The target is a nuclear transport factor 2 family protein from Burkholderiales, and the binder is a nanobody, numbered sequentially along its chain.

Target sequence: MSEISTKGRELYAALNSGDADALARLLRDDFSGCLSPGLPRGLGKTYGGLNAMMGEAWAVVDQLFDLDVEVDQLFEAGDMLIARGMYHGTAKQSGKAFRAAFAHFWHYDGTQFSQLQQITDTGLWRDAIE

Starting nanobody, the first baseline: QVQLAESGGGLVQAGGSLRLSCAASGRTSSIVGMGWFRQAPGKERDFVAGIWFGSGKIYYADSVKGRFTITRDNYKNTLYLQMDSLKPEDTAVYYCKGKVMAPDGINTKHVWGQGTLVTVSS

Every structure and every binding effect described here is a computed prediction, and nothing has been measured in a laboratory.

## G105Y

What happens when a residue with no side chain is swapped for a large aromatic one? G105 sits in the binder's CDR3, where it only grazes the target's A13. The edit G105Y puts a bulky ring at that spot.

The answer is a large predicted loss, so the baseline keeps G105. Y105 finds only glancing contact with the target's R9 and A13. Elsewhere, two of the binder's framework residues let go: F37 no longer rests against the target's D66, nor E44 against its G95. A likely reason is size: the ring may need room that this close-fitting stretch doesn't have.

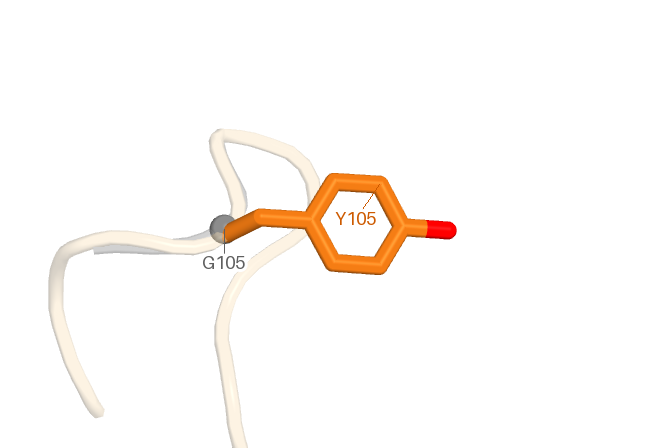
Close-up of G105Y, with the old side chain in gray and the new one in orange; no target residue is close enough to be drawn. The close-ups each come from a single predicted structure, whose polar contacts are dashed; the text follows the consensus of the predictions, so the two can differ.

## T108V

Does a CDR3 threonine need its hydroxyl? T108 lies against the target's N16 and hydrogen-bonds to its D68. T108V keeps roughly the same size but removes the polar group, and the hydrogen bond with it.

The mutant shows a predicted gain and becomes the new baseline. V108 now nestles against both N16 and D68, although the binder's F37 loses its contact with the target's D66. Perhaps a nonpolar side chain of this size suits the snug spot better than a polar one, even at the price of a hydrogen bond.

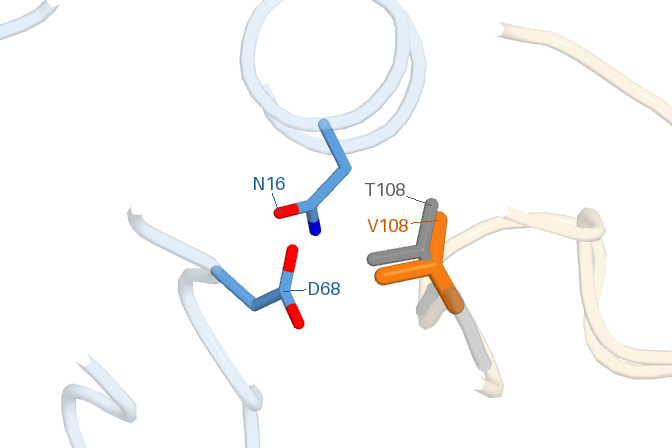
Close-up of T108V beside the target's N16 and D68.

## K57S

Can a residue matter if it doesn't hold on to the target? K57, in CDR2, makes no lasting contact. K57S replaces its long, positively charged side chain with a short, neutral one.

Here the model gives a predicted loss, and K57 stays. S57 makes no steady contact either, but the nearby binder residue Y59 loses its hydrogen bond to the target's D62. The target has several acidic residues in this area, so losing a positive charge may hurt even without direct contact.

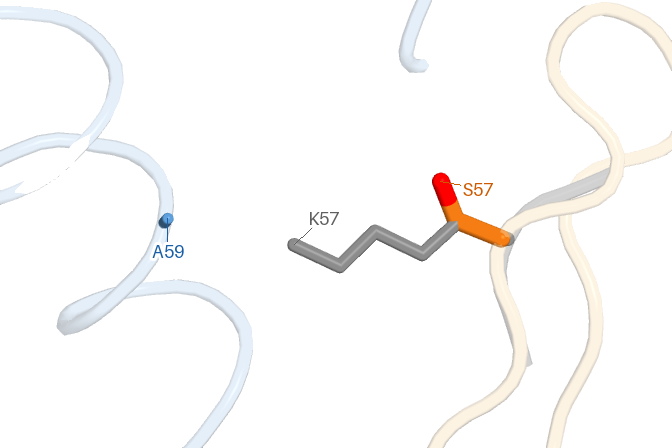
Close-up of K57S, with the target's A59 drawn.

## S30T

What does one extra methyl group do at the edge of the interface? S30 is in CDR1 and has no steady contact with the target. S30T is a small change that keeps the hydroxyl.

There is no clear predicted change, and the baseline stands. T30 doesn't reach the target either, which fits the flat result: a slightly larger side chain that touches nothing has little to offer or to spoil.

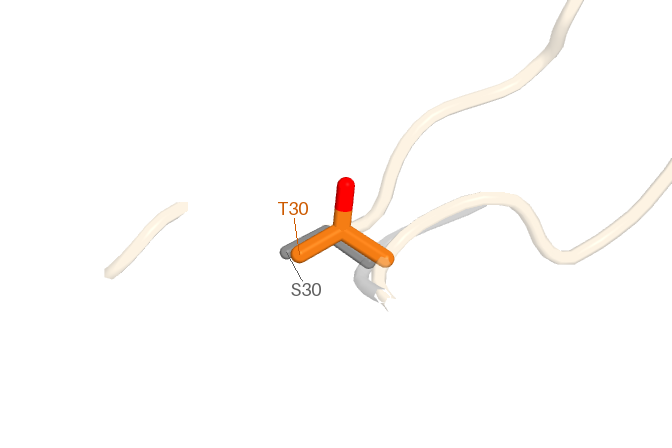
Close-up of S30T; no target residue is close enough to be drawn.

## N107E

Could a negative charge replace a neutral amide in CDR3? N107 rests against the target's E70, and its side chain hydrogen-bonds to the backbone of V71. N107E makes the side chain longer and gives it a charge.

This mutant takes a large predicted loss and is dropped. The model no longer settles on a placement it trusts, so no new contacts can be read. Charge offers a likely reason, since E107 would sit beside the target's own negative E70, and like charges repel.

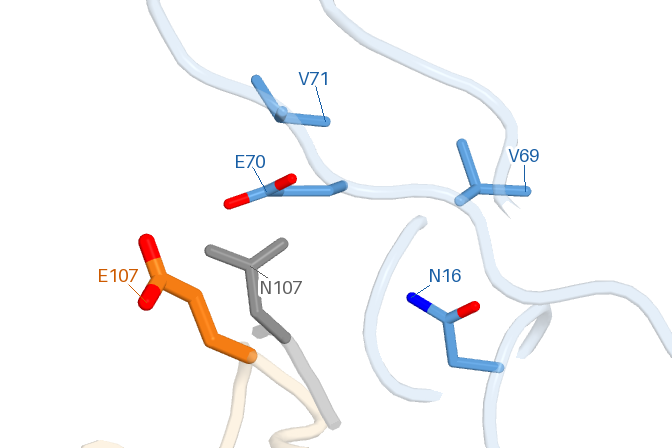
Close-up of N107E near the target's N16, V69, E70 and V71.

## W52Q, G105Y and H110T together

How do three edits at the interface fare at once? W52, in CDR2, covers the target's N16, S17 and G18 and hydrogen-bonds to D62. In CDR3, G105 grazes A13, while H110 both touches and hydrogen-bonds to D68. W52Q and H110T remove aromatic rings, and G105Y adds one.

Together they bring a large predicted loss, and none is kept. The binding pose is too uncertain to give reliable contacts. G105Y was already costly alone, so it may explain much of the damage. Losing two aromatic side chains could add to it, but nothing here separates the three.

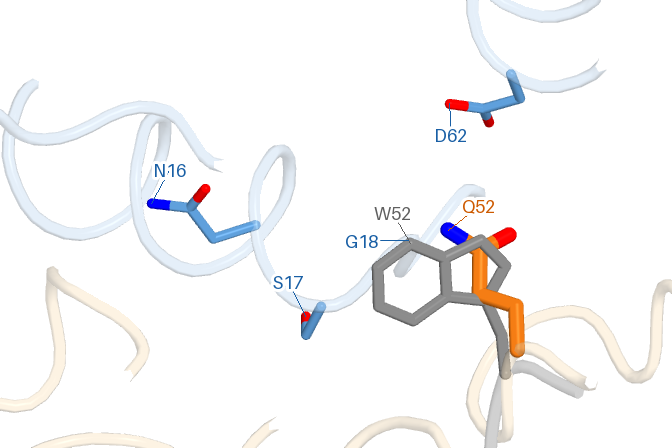
Close-up of W52Q near the target's N16, S17, G18 and D62.

## K57S, K97R and A102L together

Does K57S look different in new company? In CDR2, K57 still has no steady contact. In CDR3, K97 forms a salt bridge with the target's D66, while A102 has no steady contact. K97R keeps the positive charge, and A102L enlarges a nonpolar side chain.

This time there is a predicted gain, and all three edits enter the baseline. R97 keeps the salt bridge to D66, while S57 and L102 still make no steady contact. K57S alone was a predicted loss, so the benefit probably depends on one or both of its partners, but the contacts don't show which.

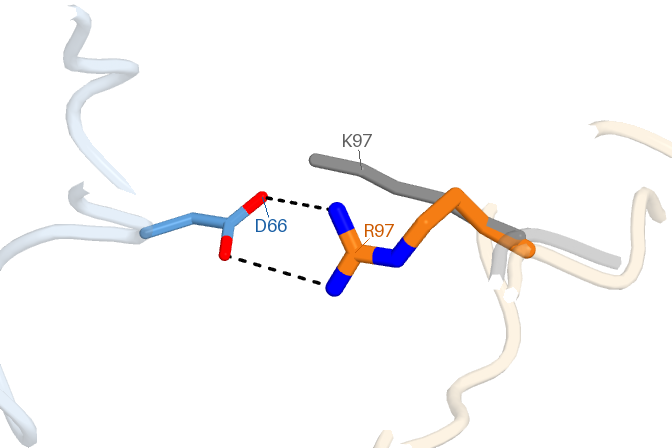
Close-up of K97R beside the target's D66.

## S55I

Would a greasy side chain find a hold near the tip of CDR2? S55 is small and polar, and only brushes the target's G18. S55I makes it larger and fully nonpolar.

The mutant gives a predicted loss, so S55 remains. I55 does gain a firmer contact, with the target's A20, which makes the result hard to explain from contacts alone. One possibility is that a bulkier, nonpolar group disturbs a place that suits a small polar one.

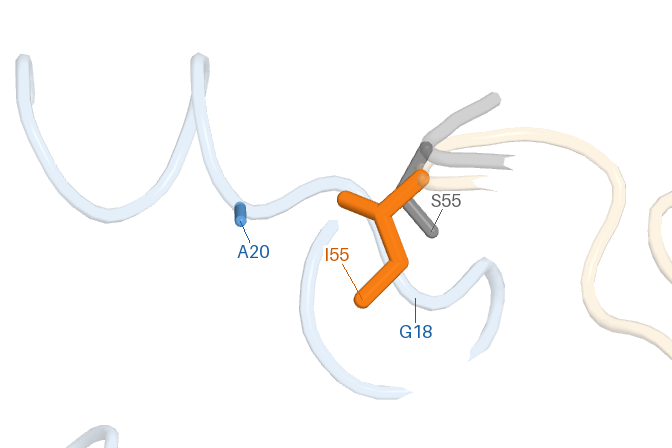
Close-up of S55I near the target's G18 and A20.

## Y59W, R97K and K99R together

Are the aromatic and positive side chains interchangeable with their closest relatives? Y59, in CDR2, lies against the target's D62 and Q63. In CDR3, R97 has its salt bridge to D66, and K99 has salt bridges to D66 and D68 plus a side-chain hydrogen bond to the backbone of L67. Each edit keeps the general character: aromatic for aromatic, positive for positive.

Even so, the trio brings a predicted loss and is set aside. W59 adds contact with A59, and both charged positions keep their partners, but the binder's V108 loses its hold on N16. The shifted fit may matter, though the blame can't be divided among the edits.

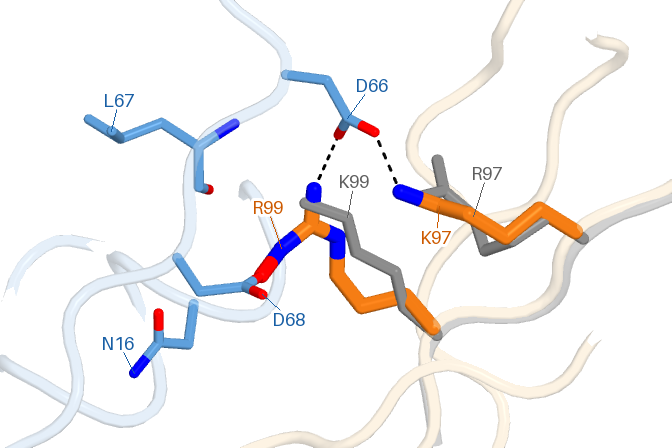
Close-up of K99R and R97K near the target's N16, D66, L67 and D68.

## K99N

What if K99 loses its charge altogether? This CDR3 lysine bridges to the target's D66 and D68 and hydrogen-bonds to the backbone of L67. K99N puts a shorter, neutral side chain there.

The result is a large predicted loss, and K99 stays. The model can't place the mutant with confidence, so its contacts are unknown. The likely reason is electrostatic: a neutral asparagine can't form salt bridges with two acidic residues.

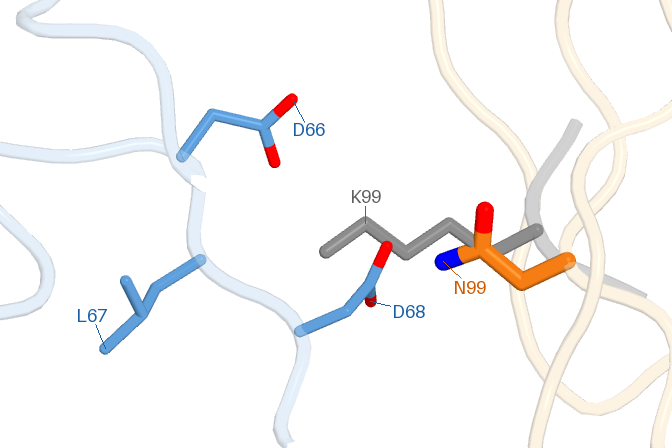
Close-up of K99N near the target's D66, L67 and D68.

## V32Y

Is there space for a ring in CDR1? V32 is a compact nonpolar residue resting against the target's S17. V32Y makes it much larger and adds a hydroxyl.

A large predicted loss follows, and the baseline is unchanged. Again the predicted pose is too unsure to show where the new side chain goes. Bulk is the simplest suspect, since tyrosine needs far more room than valine.

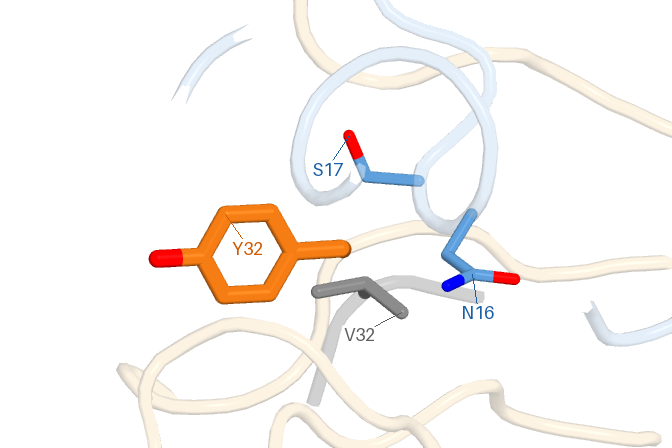
Close-up of V32Y near the target's N16 and S17.

## R97K, D104S and V108T together

What happens when two earlier changes are reversed and a third is added? All three sites are in CDR3. R97 bridges to the target's D66, the backbone of D104 hydrogen-bonds to R9, and V108 sits against N16 and D68. R97K and V108T restore the original residues, while D104S removes a negative charge.

The predicted loss is large, and none of the edits is carried forward. No trustworthy contacts emerge. Losing D104's charge close to the positive R9 may contribute, as may giving up V108, but the edits aren't tested separately here.

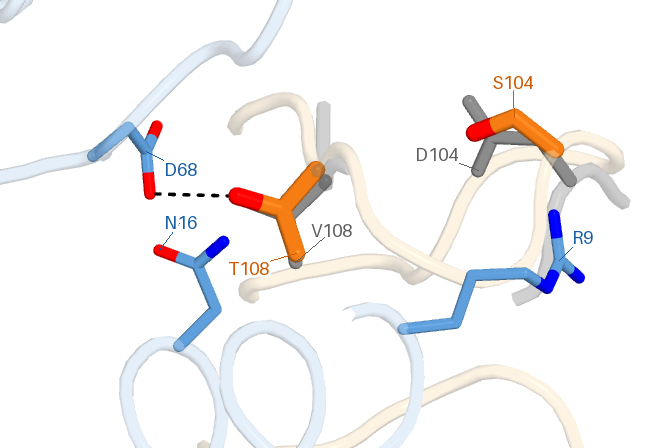
Close-up of V108T and D104S near the target's R9, N16 and D68.

## R97N

Does position 97 need a charge, or just a polar group? R97 holds the target's D66 through a salt bridge. R97N leaves a short, neutral amide.

The model answers with a large predicted loss, and R97 is retained. N97 has no steady contact with the target, and the backbone hydrogen bond from the binder's D104 to R9 disappears too. Without a positive charge, there is nothing to pair with D66, which probably accounts for much of the drop.

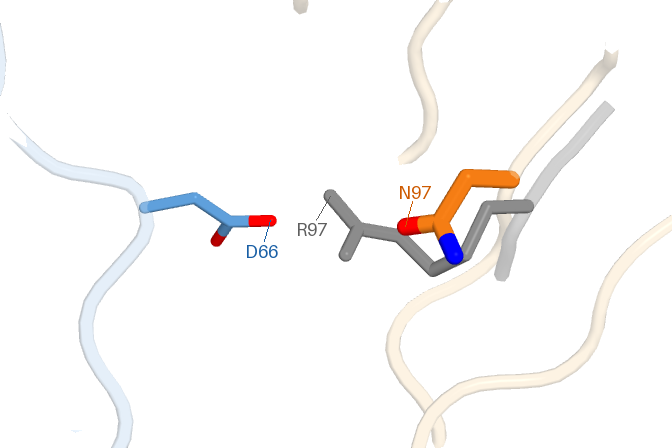
Close-up of R97N beside the target's D66.

## G54K

Can CDR2 reach a part of the target it has been missing? G54 has no side chain and no steady contact. G54K adds a long, positively charged one.

This is a predicted gain, and K54 joins the baseline. The new side chain lies against the target's D19, in a loop. Opposite charges attract, so a lysine beside an aspartate is a plausible source of the improvement, although the model shows close contact rather than a defined salt bridge.

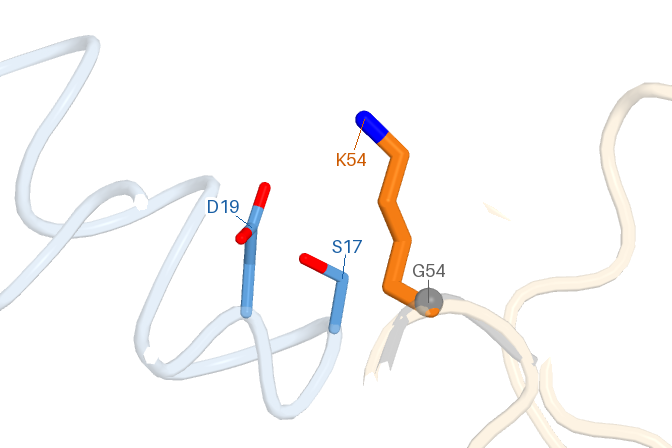
Close-up of G54K near the target's S17 and D19.

## R97T

Would a different neutral side chain do better at position 97? R97 still has its salt bridge to the target's D66. R97T replaces it with a short side chain bearing a hydroxyl.

The outcome is a predicted loss, so the arginine stays. T97 reaches nothing steadily, and the binder's H110 no longer rests against D68. As with asparagine, the missing charge is the likely cause.

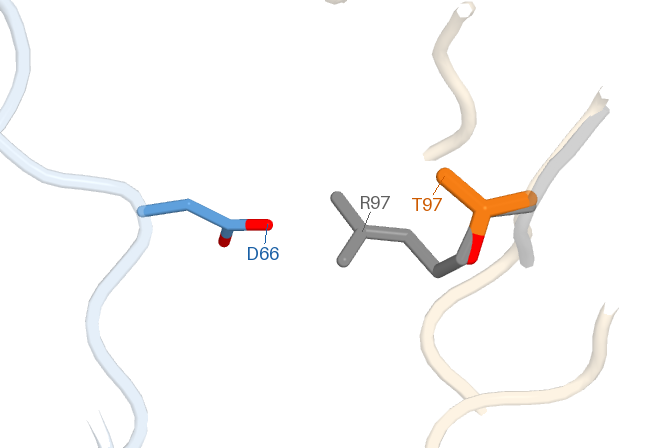
Close-up of R97T beside the target's D66.

## Y59W

How does the tryptophan at position 59 behave alone? Y59 lies against the target's D62 and Q63. Y59W keeps an aromatic side chain but makes it larger.

No clear predicted change appears, and Y59 is kept. W59 rests against the same two residues, so one aromatic ring seems able to stand in for the other. This hints that the earlier trio's loss came mainly from its other edits or from the combination, without proving it.

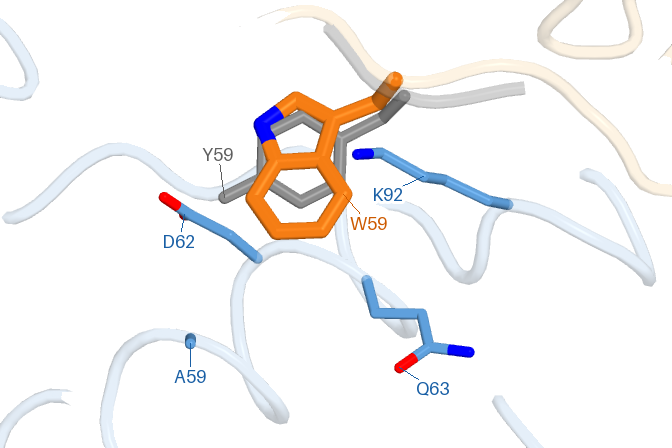
Close-up of Y59W near the target's A59, D62, Q63 and K92.

## G105P

If a large ring is one extreme at position 105, what about a compact one? G105 still only skims the target's A13. G105P adds a small, rigid side chain.

It brings a large predicted loss, and the glycine stays. Yet P105 lightly touches R9, Y12 and A13, and the binder's D104 gains a salt bridge with R9. The contacts therefore don't explain the drop. Since tyrosine failed here as well, the site may simply not tolerate a side chain.

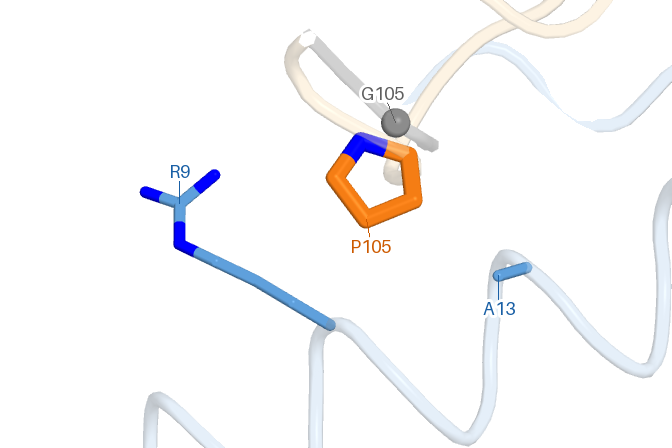
Close-up of G105P near the target's R9 and A13.

## M101R

Can a charged side chain replace a greasy one in CDR3? M101 rests against the target's A13. M101R swaps a nonpolar side chain for a long, positive one.

There is no clear predicted change, so M101 remains. R101 still touches A13 and adds hydrogen bonds to its backbone and to S17. These polar gains may be offset by the loss of a nonpolar side chain beside alanine.

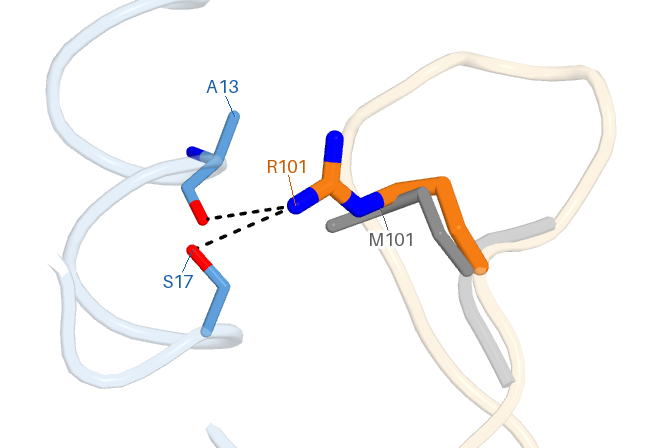
Close-up of M101R near the target's A13 and S17.

## The final design

The best design is the baseline that took in G54K. It carries T108V, K57S, K97R, A102L and G54K, and shows a large predicted gain over the starting nanobody.

Final nanobody: QVQLAESGGGLVQAGGSLRLSCAASGRTSSIVGMGWFRQAPGKERDFVAGIWFKSGSIYYADSVKGRFTITRDNYKNTLYLQMDSLKPEDTAVYYCRGKVMLPDGINVKHVWGQGTLVTVSS

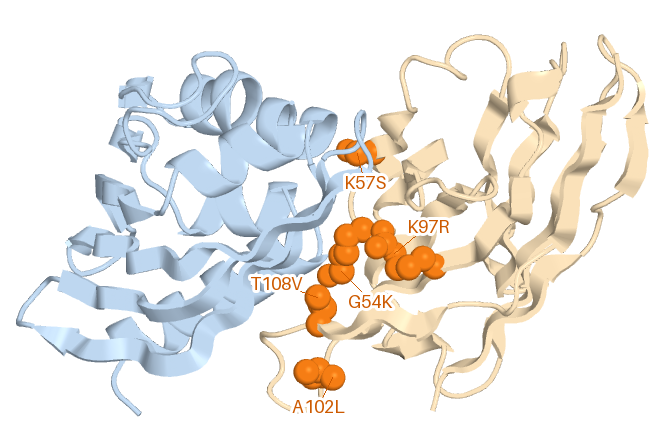
The whole final complex, with the target in pale blue, the binder in pale orange, and the side chains that differ from the start as orange spheres.

## What this target wants from a binder

The predictions favor positive charge facing the target's acidic strand. K99 reaches D66 and D68, and a neutral replacement is costly. Position 97 also needs a positive side chain for D66, as both neutral versions lose. Arginine came in with a winning group, so its edge over lysine isn't isolated. A lysine at position 54 extends the same idea to D19.

Around these charges, fit matters. Position 108 favors a compact nonpolar side chain against N16 and D68. Position 32 suits valine beside S17, not tyrosine. Position 105 favors glycine, while position 59 accepts either tyrosine or tryptophan against D62 and Q63. Position 107 favors asparagine, whose side chain reaches the backbone of V71.

What to avoid is a negative charge near E70, added bulk at positions 32 and 105, and a large nonpolar residue at position 55. Some questions stay open: W52 and H110 make broad contacts but were changed only in a group, and K57S lost alone yet won in company. More contact isn't always better, as S55I and G105P both show.